Scientist: A helical proline, with hydrophobic neighbours and an acidic stretch nearby, marks this site on a DUF7674 domain-containing protein from Pseudomonadota. The binder is an antibody Fv.

The target is: MSTNHQDDLLAELVKIFPEFRAVWEEENEDEEFRSSSLHSVYMSFLPFVAVAHPTQKQWQLLADHLSEAVASGADRENAADTCFLEHLHQVRLNKILRPLLSKAALAYVRV

The starting design is: VH: EVQLVQSGAEVKKPGSSVKVSCKASGYNFTDSNMHWVRQAPGQGLEWIGYIDPKNGKTKYAQKFQGRVTLTSDKSTSTAYMELSSLRSEDTAVYYCAREGGFFQDFDVWGQGTTVTVSS VL: DIQMTQSPSSLSASVGDRVTITCRASEHIFYHVSWYQQKPGKVPKLLIYNVIIEQEGVPSRFSGSGSGTDFTLTISSLQPEDVATYYCQHARKNRSTFGQGTRLEIK

Backbone model:
Amino acid sequence: MSTNHQDDLLAELVKIFPEFRAVWEEENEDEEFRSSSLHSVYMSFLPFVAVAHPTQKQWQLLADHLSEAVASGADRENAADTCFLEHLHQVRLNKILRPLLSKAALAYVRV
Amino acid sequence: EVQLVQSGAEVKKPGSSVKVSCKASGYNFTDSNMHWVRQAPGQGLEWIGYIDPKNGKTKYAQKFQGRVTLTSDKSTSTAYMELSSLRSEDTAVYYCAREGGFFQDFDVWGQGTTVTVSS
Amino acid sequence: DIQMTQSPSSLSASVGDRVTITCRASEHIFYHVSWYQQKPGKVPKLLIYNVIIEQEGVPSRFSGSGSGTDFTLTISSLQPEDVATYYCQHARKNRSTFGQGTRLEIK
């Protein structure tokens, strides 16, 4: 049983996108750059999901995950905002995700 | 406007050192890594290394390990590349390039500094 | 380190042609592949980042694609101003590797 919040977040995203585990392991193979933060998971995840061609079901599950992270507050909300939601326009995912997000999560997405 | 302005051309003898500067403007200098890339005459782009101006962390390509030193000065928003034990094959245009943050692309490039190593 | 091998090394094409330049990685990679254009006598300019995303101001005729080991830059209709050398780049953990370049000319 993990007591590491990063491991929990990673498992949540991998459940939606199984291919992300390999991406995460590759990105974090170098111990010098290994980070334990929630931000680092989202920072690896955003570039991946931008090229992953998600199904509509995966989009909805991801939107639900992000909405729940925002609703949880604290570290989960801060990571979801600063390392994912506010960057969606940079990868042109804002239009796809905006209609699926809660009002609270939508407030972080730049137009 | 984001700009990277490099120091002028250098002519050096083999065995000496060169130090090239790259002055940044138009953004918060410590928010982005600074990379160095060179291009020998008629050749392709070759990555040298980077510096994180926030904390001074560096990483170098294996080929340059032991000969290159990257530094920066937050107060002047300037990055420096010093290459020692120069050889004729170090003759090249040396570029600084800003990392485009999240995706590790190089979105802004300096104008280049020609370093000529000749006897 | 990952090696990026471009093909072809040079090509000549006519205005209006569809041009394809390929970059092959020495091992499987997922993202952070970028493409740069360097016109004669100019500094490199970013065209495409994260495999598919066009940089601001880049003409829509430029597009990127690929996955795994094979990545492609496509110019849908070649224009005279596209004469340049094109480089792919892979970055991981802030380390960077460039392909050897592809020189594109108008015939």

Colleague: All structures and outcomes here are computed predictions, not measurements. Numbering runs sequentially along each chain, without an antibody scheme. Binder residues are called heavy or light; the rest, like that proline, Pro47, are the target's. The reference is the best design so far.

Scientist: The first round puts arginine in place of light His32, which only grazes target Glu27. Is the predicted binding worse?

Colleague: No, far better, and this becomes the reference. Arginine forms a salt bridge with target Glu27, so its reach and positive charge probably suit this acidic spot.

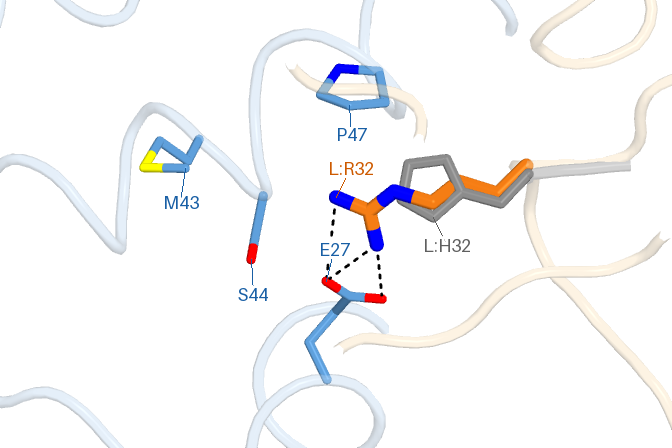
Arginine (orange) in place of light His32 (gray), with target Glu27, Met43, Ser44 and Pro47 in blue. Each close-up shows one of several predicted models, with close polar atoms joined by dashes; some don't hold up in repeat predictions, and the text doesn't count them.

Scientist: Light Arg92 lies against Glu26 and pairs with both its charge and Glu29's. Is phenylalanine in its place bad news?

Colleague: Yes, very bad news in the prediction. No reliable pose emerges, plausibly because a neutral ring cannot replace those salt bridges.

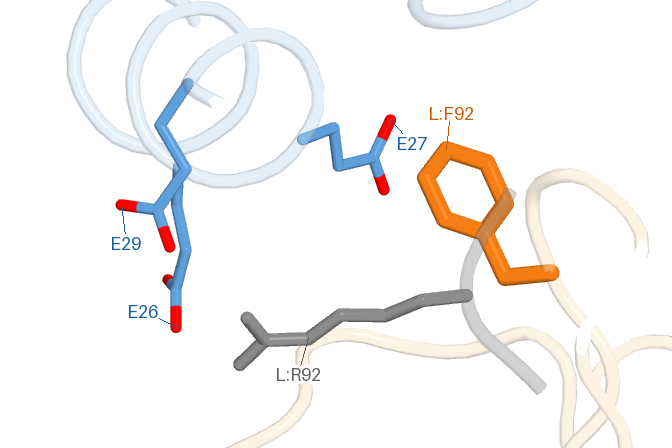
Phenylalanine in place of light Arg92, with target Glu26, Glu27 and Glu29.

Scientist: Take tyrosine in place of heavy Phe102, which touches Met43, Leu46, Cys83 and His87, and glutamate in place of light Asn50, which hydrogen-bonds to Pro47's backbone. How does that compare?

Colleague: It is predicted to bind more weakly than the reference. Tyrosine keeps those contacts and bonds to Cys83's backbone, while glutamate touches Pro47 without the hydrogen bond. Either swap could be responsible.

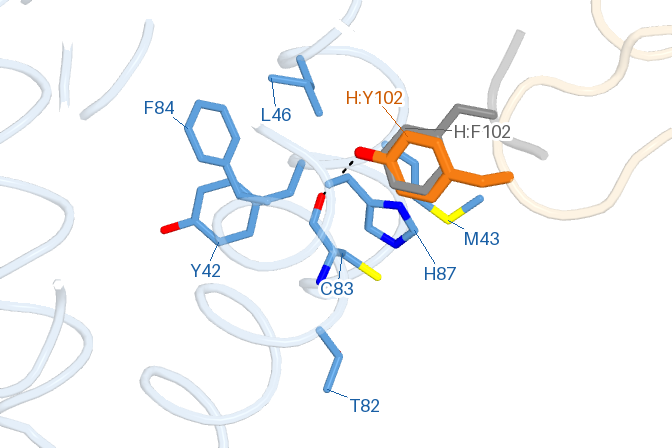
Tyrosine in place of heavy Phe102, with Met43, Leu46, Cys83 and His87.

Scientist: Heavy Phe103 rests on Pro47 and Val91. With tyrosine there, and glycine in place of light Asn50, is binding going to be worse?

Colleague: No, about equal in the model, so the reference stays. The pose shifts, tyrosine bonds to Met43's backbone, and glycine hardly reaches Pro47. Gains and losses may cancel.

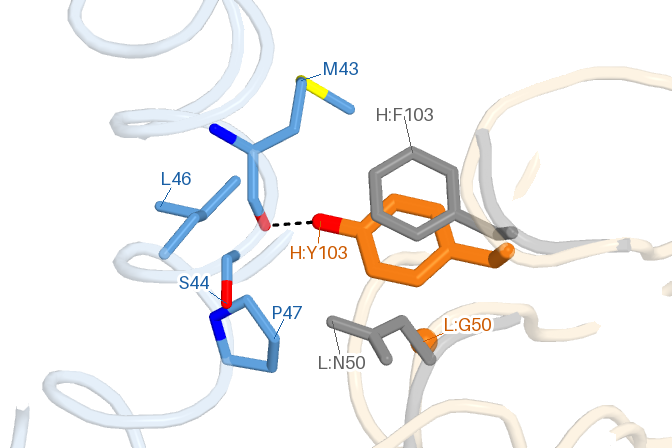
Tyrosine in place of heavy Phe103 and glycine in place of light Asn50, with Met43 and Pro47, the old binder overlaid on the new pose.

Scientist: How is binding affected by leucine in place of light Ile53, which touches Val91, plus tyrosine in place of the salt-bridging light Arg92?

Colleague: Very negatively, as computed, with no dependable pose. Losing that arginine again is the likely cause, though the leucine is not tested alone.

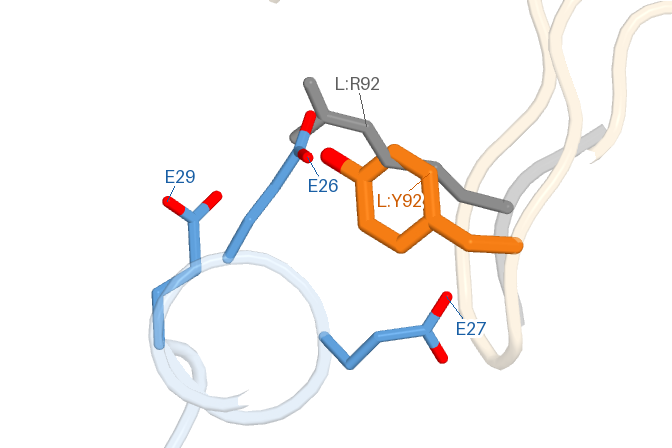
Tyrosine in place of light Arg92, with target Glu26, Glu27 and Glu29.

Scientist: Light Tyr31 nestles against Val23, Pro47 and Phe48, and hydrogen-bonds to target Glu27 and Ser44's backbone. Does glutamate in its place make a worse binder?

Colleague: Yes, predicted binding is worse. Glutamate still touches Pro47, but sits near target Glu27's like charge. Repulsion and lost packing probably both count.

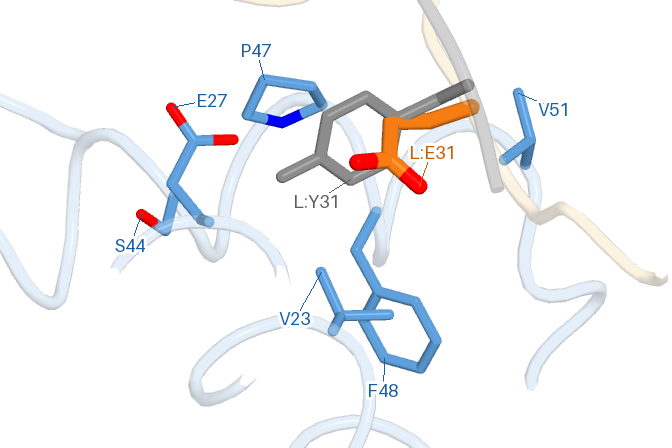
Glutamate in place of light Tyr31, with target Val23, Glu27, Pro47 and Phe48.

Scientist: Next comes tyrosine in place of light Glu27, which has no stable contact, with glutamine in place of light Asn50, Pro47's partner. Is that bad news?

Colleague: Yes, modelled binding falls sharply. Tyrosine finds no partner, and glutamine touches Pro47 but loses the backbone bond. That may contribute, but the swaps cannot be separated.

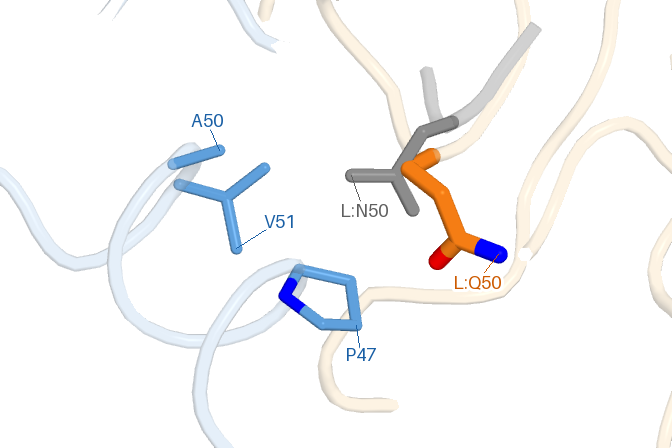
Glutamine in place of light Asn50, with Pro47, Ala50 and Val51.

Scientist: Describe the result of tyrosine alone in place of heavy Phe103, the ring on Pro47 and Val91.

Colleague: Expected binding is weaker than the reference's. Tyrosine keeps Pro47 but loses Val91, so the hydroxyl may fit poorly in this pose. The earlier glycine apparently offsets that cost.

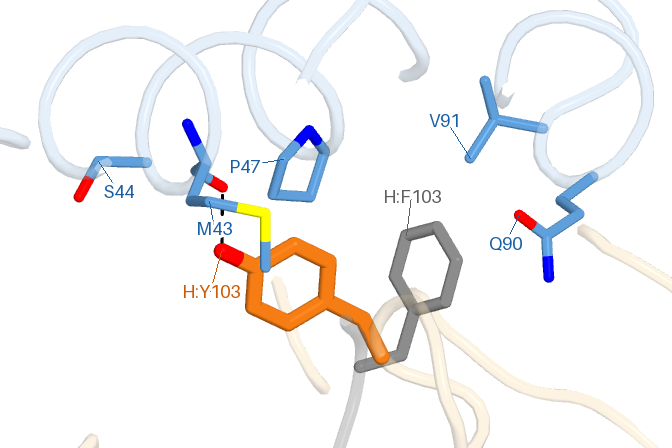
Tyrosine in place of heavy Phe103, with Pro47, Gln90 and Val91.

Scientist: With phenylalanine in place of light Tyr31, which both packs and hydrogen-bonds, is binding going to be worse?

Colleague: No, it is predicted to be far better, making this the reference. Both hydrogen bonds go, but the ring keeps Val23, Pro47 and Phe48 and adds Val51. Burying a hydroxyl means stripping away its water, a cost those bonds may not repay in this hydrophobic patch.

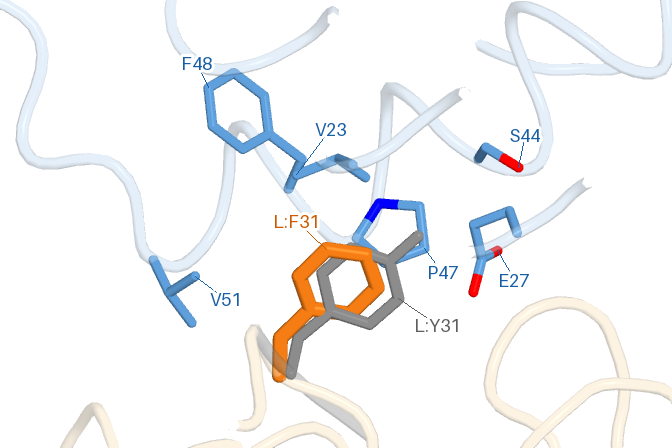
Phenylalanine in place of light Tyr31, with Val23, Pro47, Phe48 and Val51.

Scientist: Light His28 makes no lasting target contact. How does asparagine in its place affect binding?

Colleague: Very negatively, in the prediction. Asparagine makes none either, so the contacts leave this unexplained.

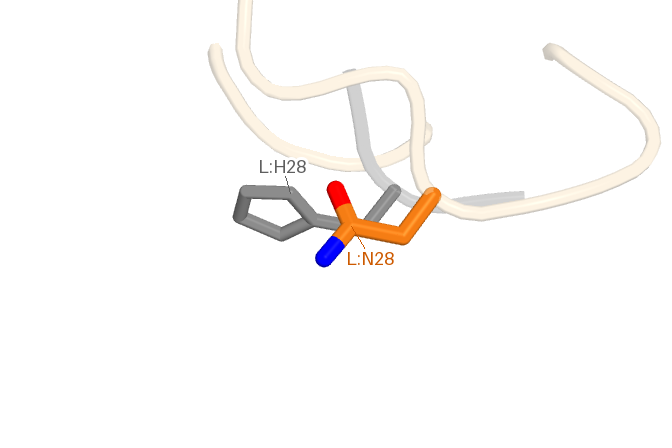
Asparagine in place of light His28, with no target residue near enough to draw.

Scientist: Heavy Lys57 bonds to Glu32's backbone and touches Phe33. Is the binder worse with isoleucine there, plus arginine in place of heavy Phe103, on Pro47 and Val91?

Colleague: Yes, computed binding is far worse. Isoleucine keeps only Phe33, and arginine holds nothing steadily. Both the lost bond and the lost ring could matter.

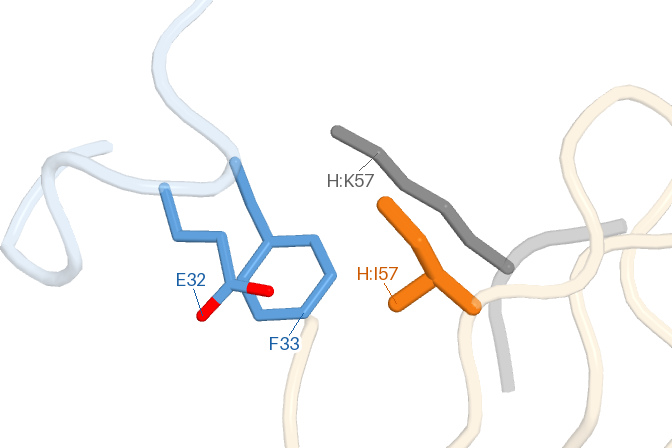
Isoleucine in place of heavy Lys57, with Glu32 and Phe33.

Scientist: Is histidine in place of light Phe31, in its hydrophobic patch, bad news?

Colleague: Yes, predicted binding drops. Histidine bonds to target Glu27 but loses Val23 and Val51, suggesting again that packing outweighs a polar bond here.

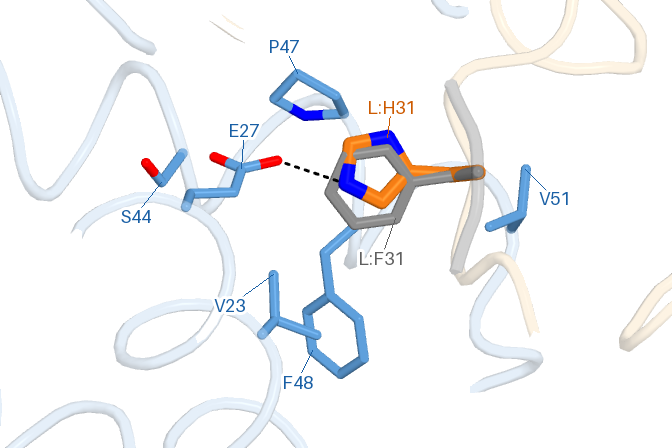
Histidine in place of light Phe31, with target Val23, Glu27, Pro47 and Val51.

Scientist: How does isoleucine in place of light Phe31, in that same patch, compare?

Colleague: It is modelled to bind far more weakly than the reference. It keeps Val23, Pro47 and Phe48 but misses Val51. Hydrophobicity alone seems insufficient without the broad, flat ring.

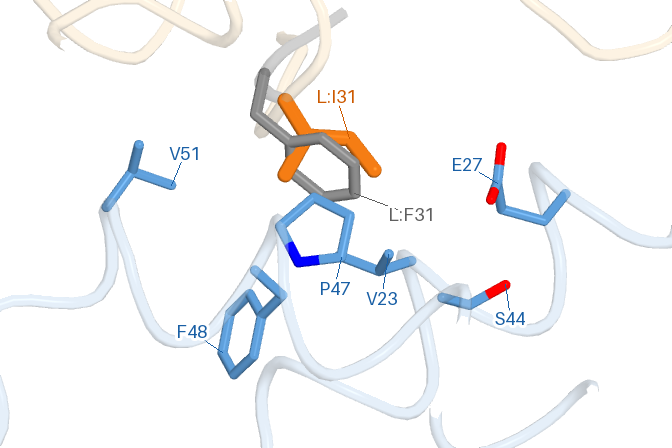
Isoleucine in place of light Phe31, with Val23, Pro47, Phe48 and Val51.

Scientist: This round has aspartate in place of heavy Gly100, which lacks steady contacts, and isoleucine in place of heavy Phe102, against Met43, Leu46, Cys83 and His87. Is it going to bind worse?

Colleague: No, better by prediction, and both swaps enter the reference. Isoleucine meets Leu46, Pro47 and His87, heavy Phe103 gains Leu46, and aspartate has no steady partner. The loop may fit more snugly, but neither swap can take sole credit.

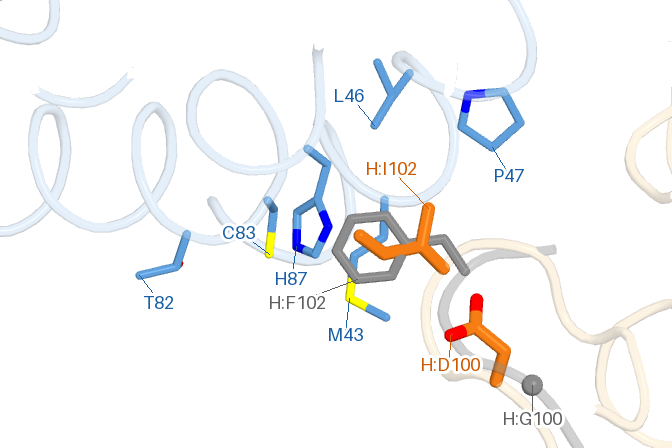
Isoleucine in place of heavy Phe102 and aspartate in place of heavy Gly100, with Leu46, Pro47 and His87.

Scientist: How is binding affected by glutamate in place of heavy Lys54, which has no stable contact, with asparagine in place of light Ile52, which touches Val51?

Colleague: Negatively, in the model. Neither newcomer holds the target, so lost packing on Val51 is one plausible cause.

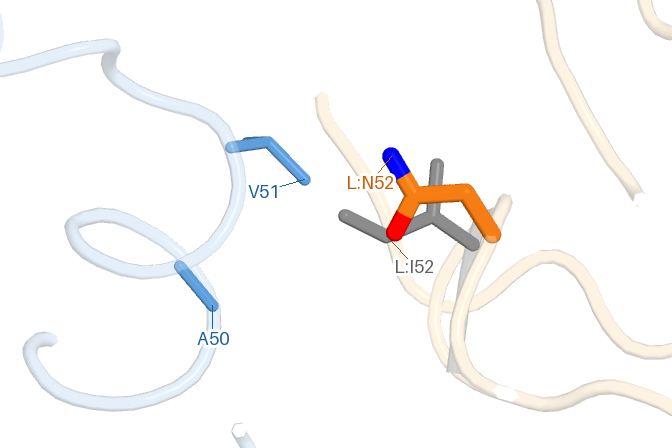
Asparagine in place of light Ile52, with Ala50 and Val51.

Scientist: Light Phe30 covers Ala22, Val23 and Glu26. Does arginine in its place make a worse binder?

Colleague: Yes, expected binding is worse. Arginine keeps Val23 and forms salt bridges with Glu19 and Glu26, but light Phe31 loses Val51. The charge pairs apparently fail to repay the lost packing.

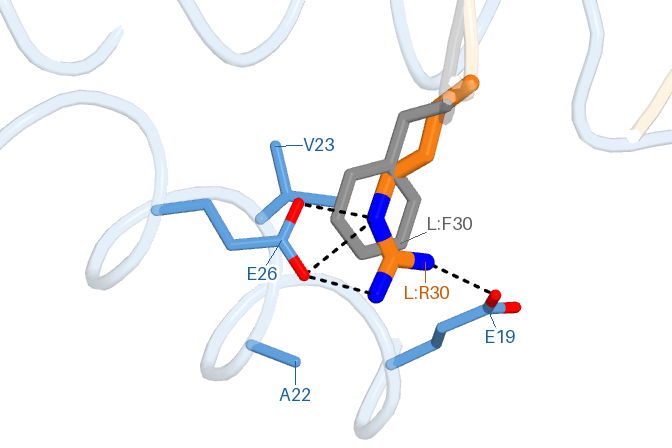
Arginine in place of light Phe30, with Glu19, Ala22, Val23 and Glu26.

Scientist: Is methionine in place of that same light Phe30 bad news?

Colleague: Yes, very bad for predicted binding. Methionine leaves the ring's partners for Phe48, and light Phe31 again loses Val51. The ring may help position its neighbour.

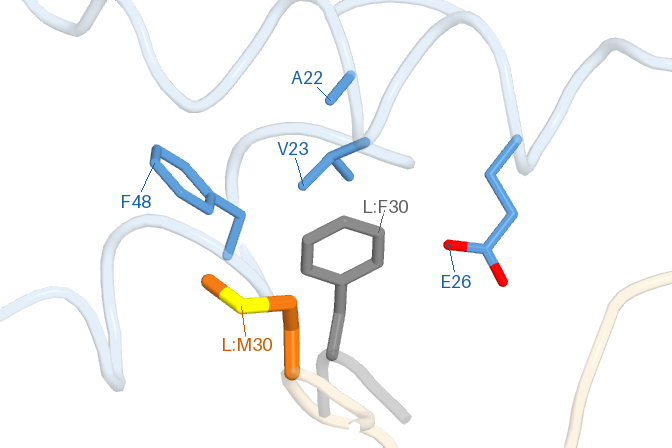
Methionine in place of light Phe30, with Ala22, Val23, Glu26 and Phe48.

Scientist: Describe binding with valine in place of light Ile52, which leans on Val51.

Colleague: It is computed to be weaker than the reference's. Valine, a carbon shorter, only brushes Val51, so reach probably matters.

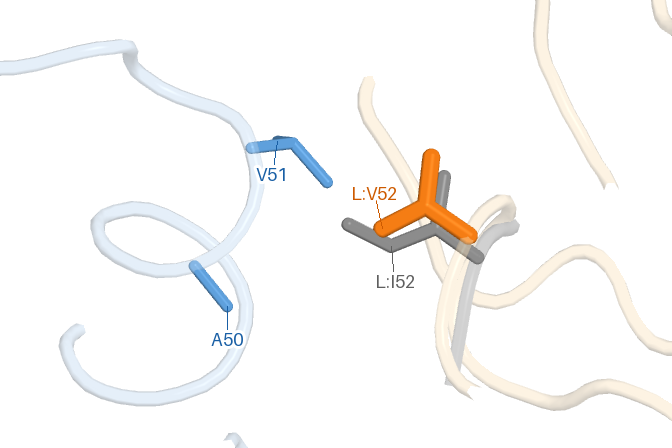
Valine in place of light Ile52, with Ala50 and Val51.

Scientist: Which design is best overall?

Colleague: The one with light Phe31, light Arg32, heavy Asp100 and heavy Ile102. It is predicted to bind far better than the start, with a confidently modelled interface.

Its sequence is: VH: EVQLVQSGAEVKKPGSSVKVSCKASGYNFTDSNMHWVRQAPGQGLEWIGYIDPKNGKTKYAQKFQGRVTLTSDKSTSTAYMELSSLRSEDTAVYYCAREDGIFQDFDVWGQGTTVTVSS VL: DIQMTQSPSSLSASVGDRVTITCRASEHIFFRVSWYQQKPGKVPKLLIYNVIIEQEGVPSRFSGSGSGTDFTLTISSLQPEDVATYYCQHARKNRSTFGQGTRLEIK

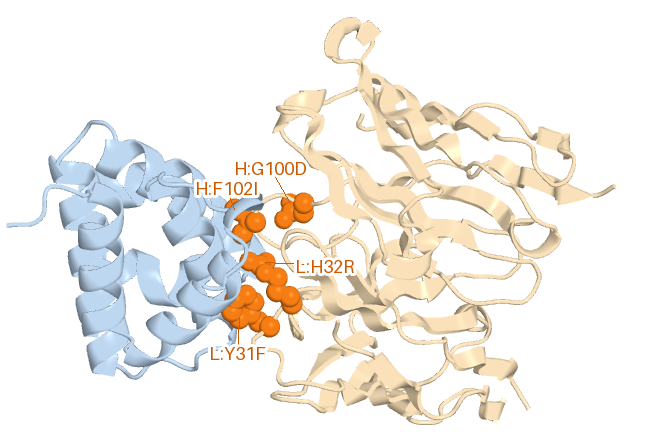
The final complex, with the target pale blue, the binder pale orange and side chains changed from the start as orange spheres.

Scientist: What does this target want from a binder?

Colleague: The predictions favor hydrophobic packing around Pro47 and positive charge facing the acidic stretch. That means phenylalanine at light 30 and 31 near Val23 and at heavy 103 on Pro47 and Val91, with light Ile52 reaching Val51. Isoleucine suits heavy 102, at least alongside heavy Asp100. Light Arg32 pairs with target Glu27, and light Arg92 with Glu26 and Glu29. Light Asn50 bonds to Pro47's backbone, though no single swap tests it.

They disfavor aromatics at light 92, polar or non-aromatic side chains at light 31, shortening light 52, and trading the light Phe30 ring for a flexible chain, even one that gains salt bridges. Light His28 is also worth keeping, despite having no steady contact with the target.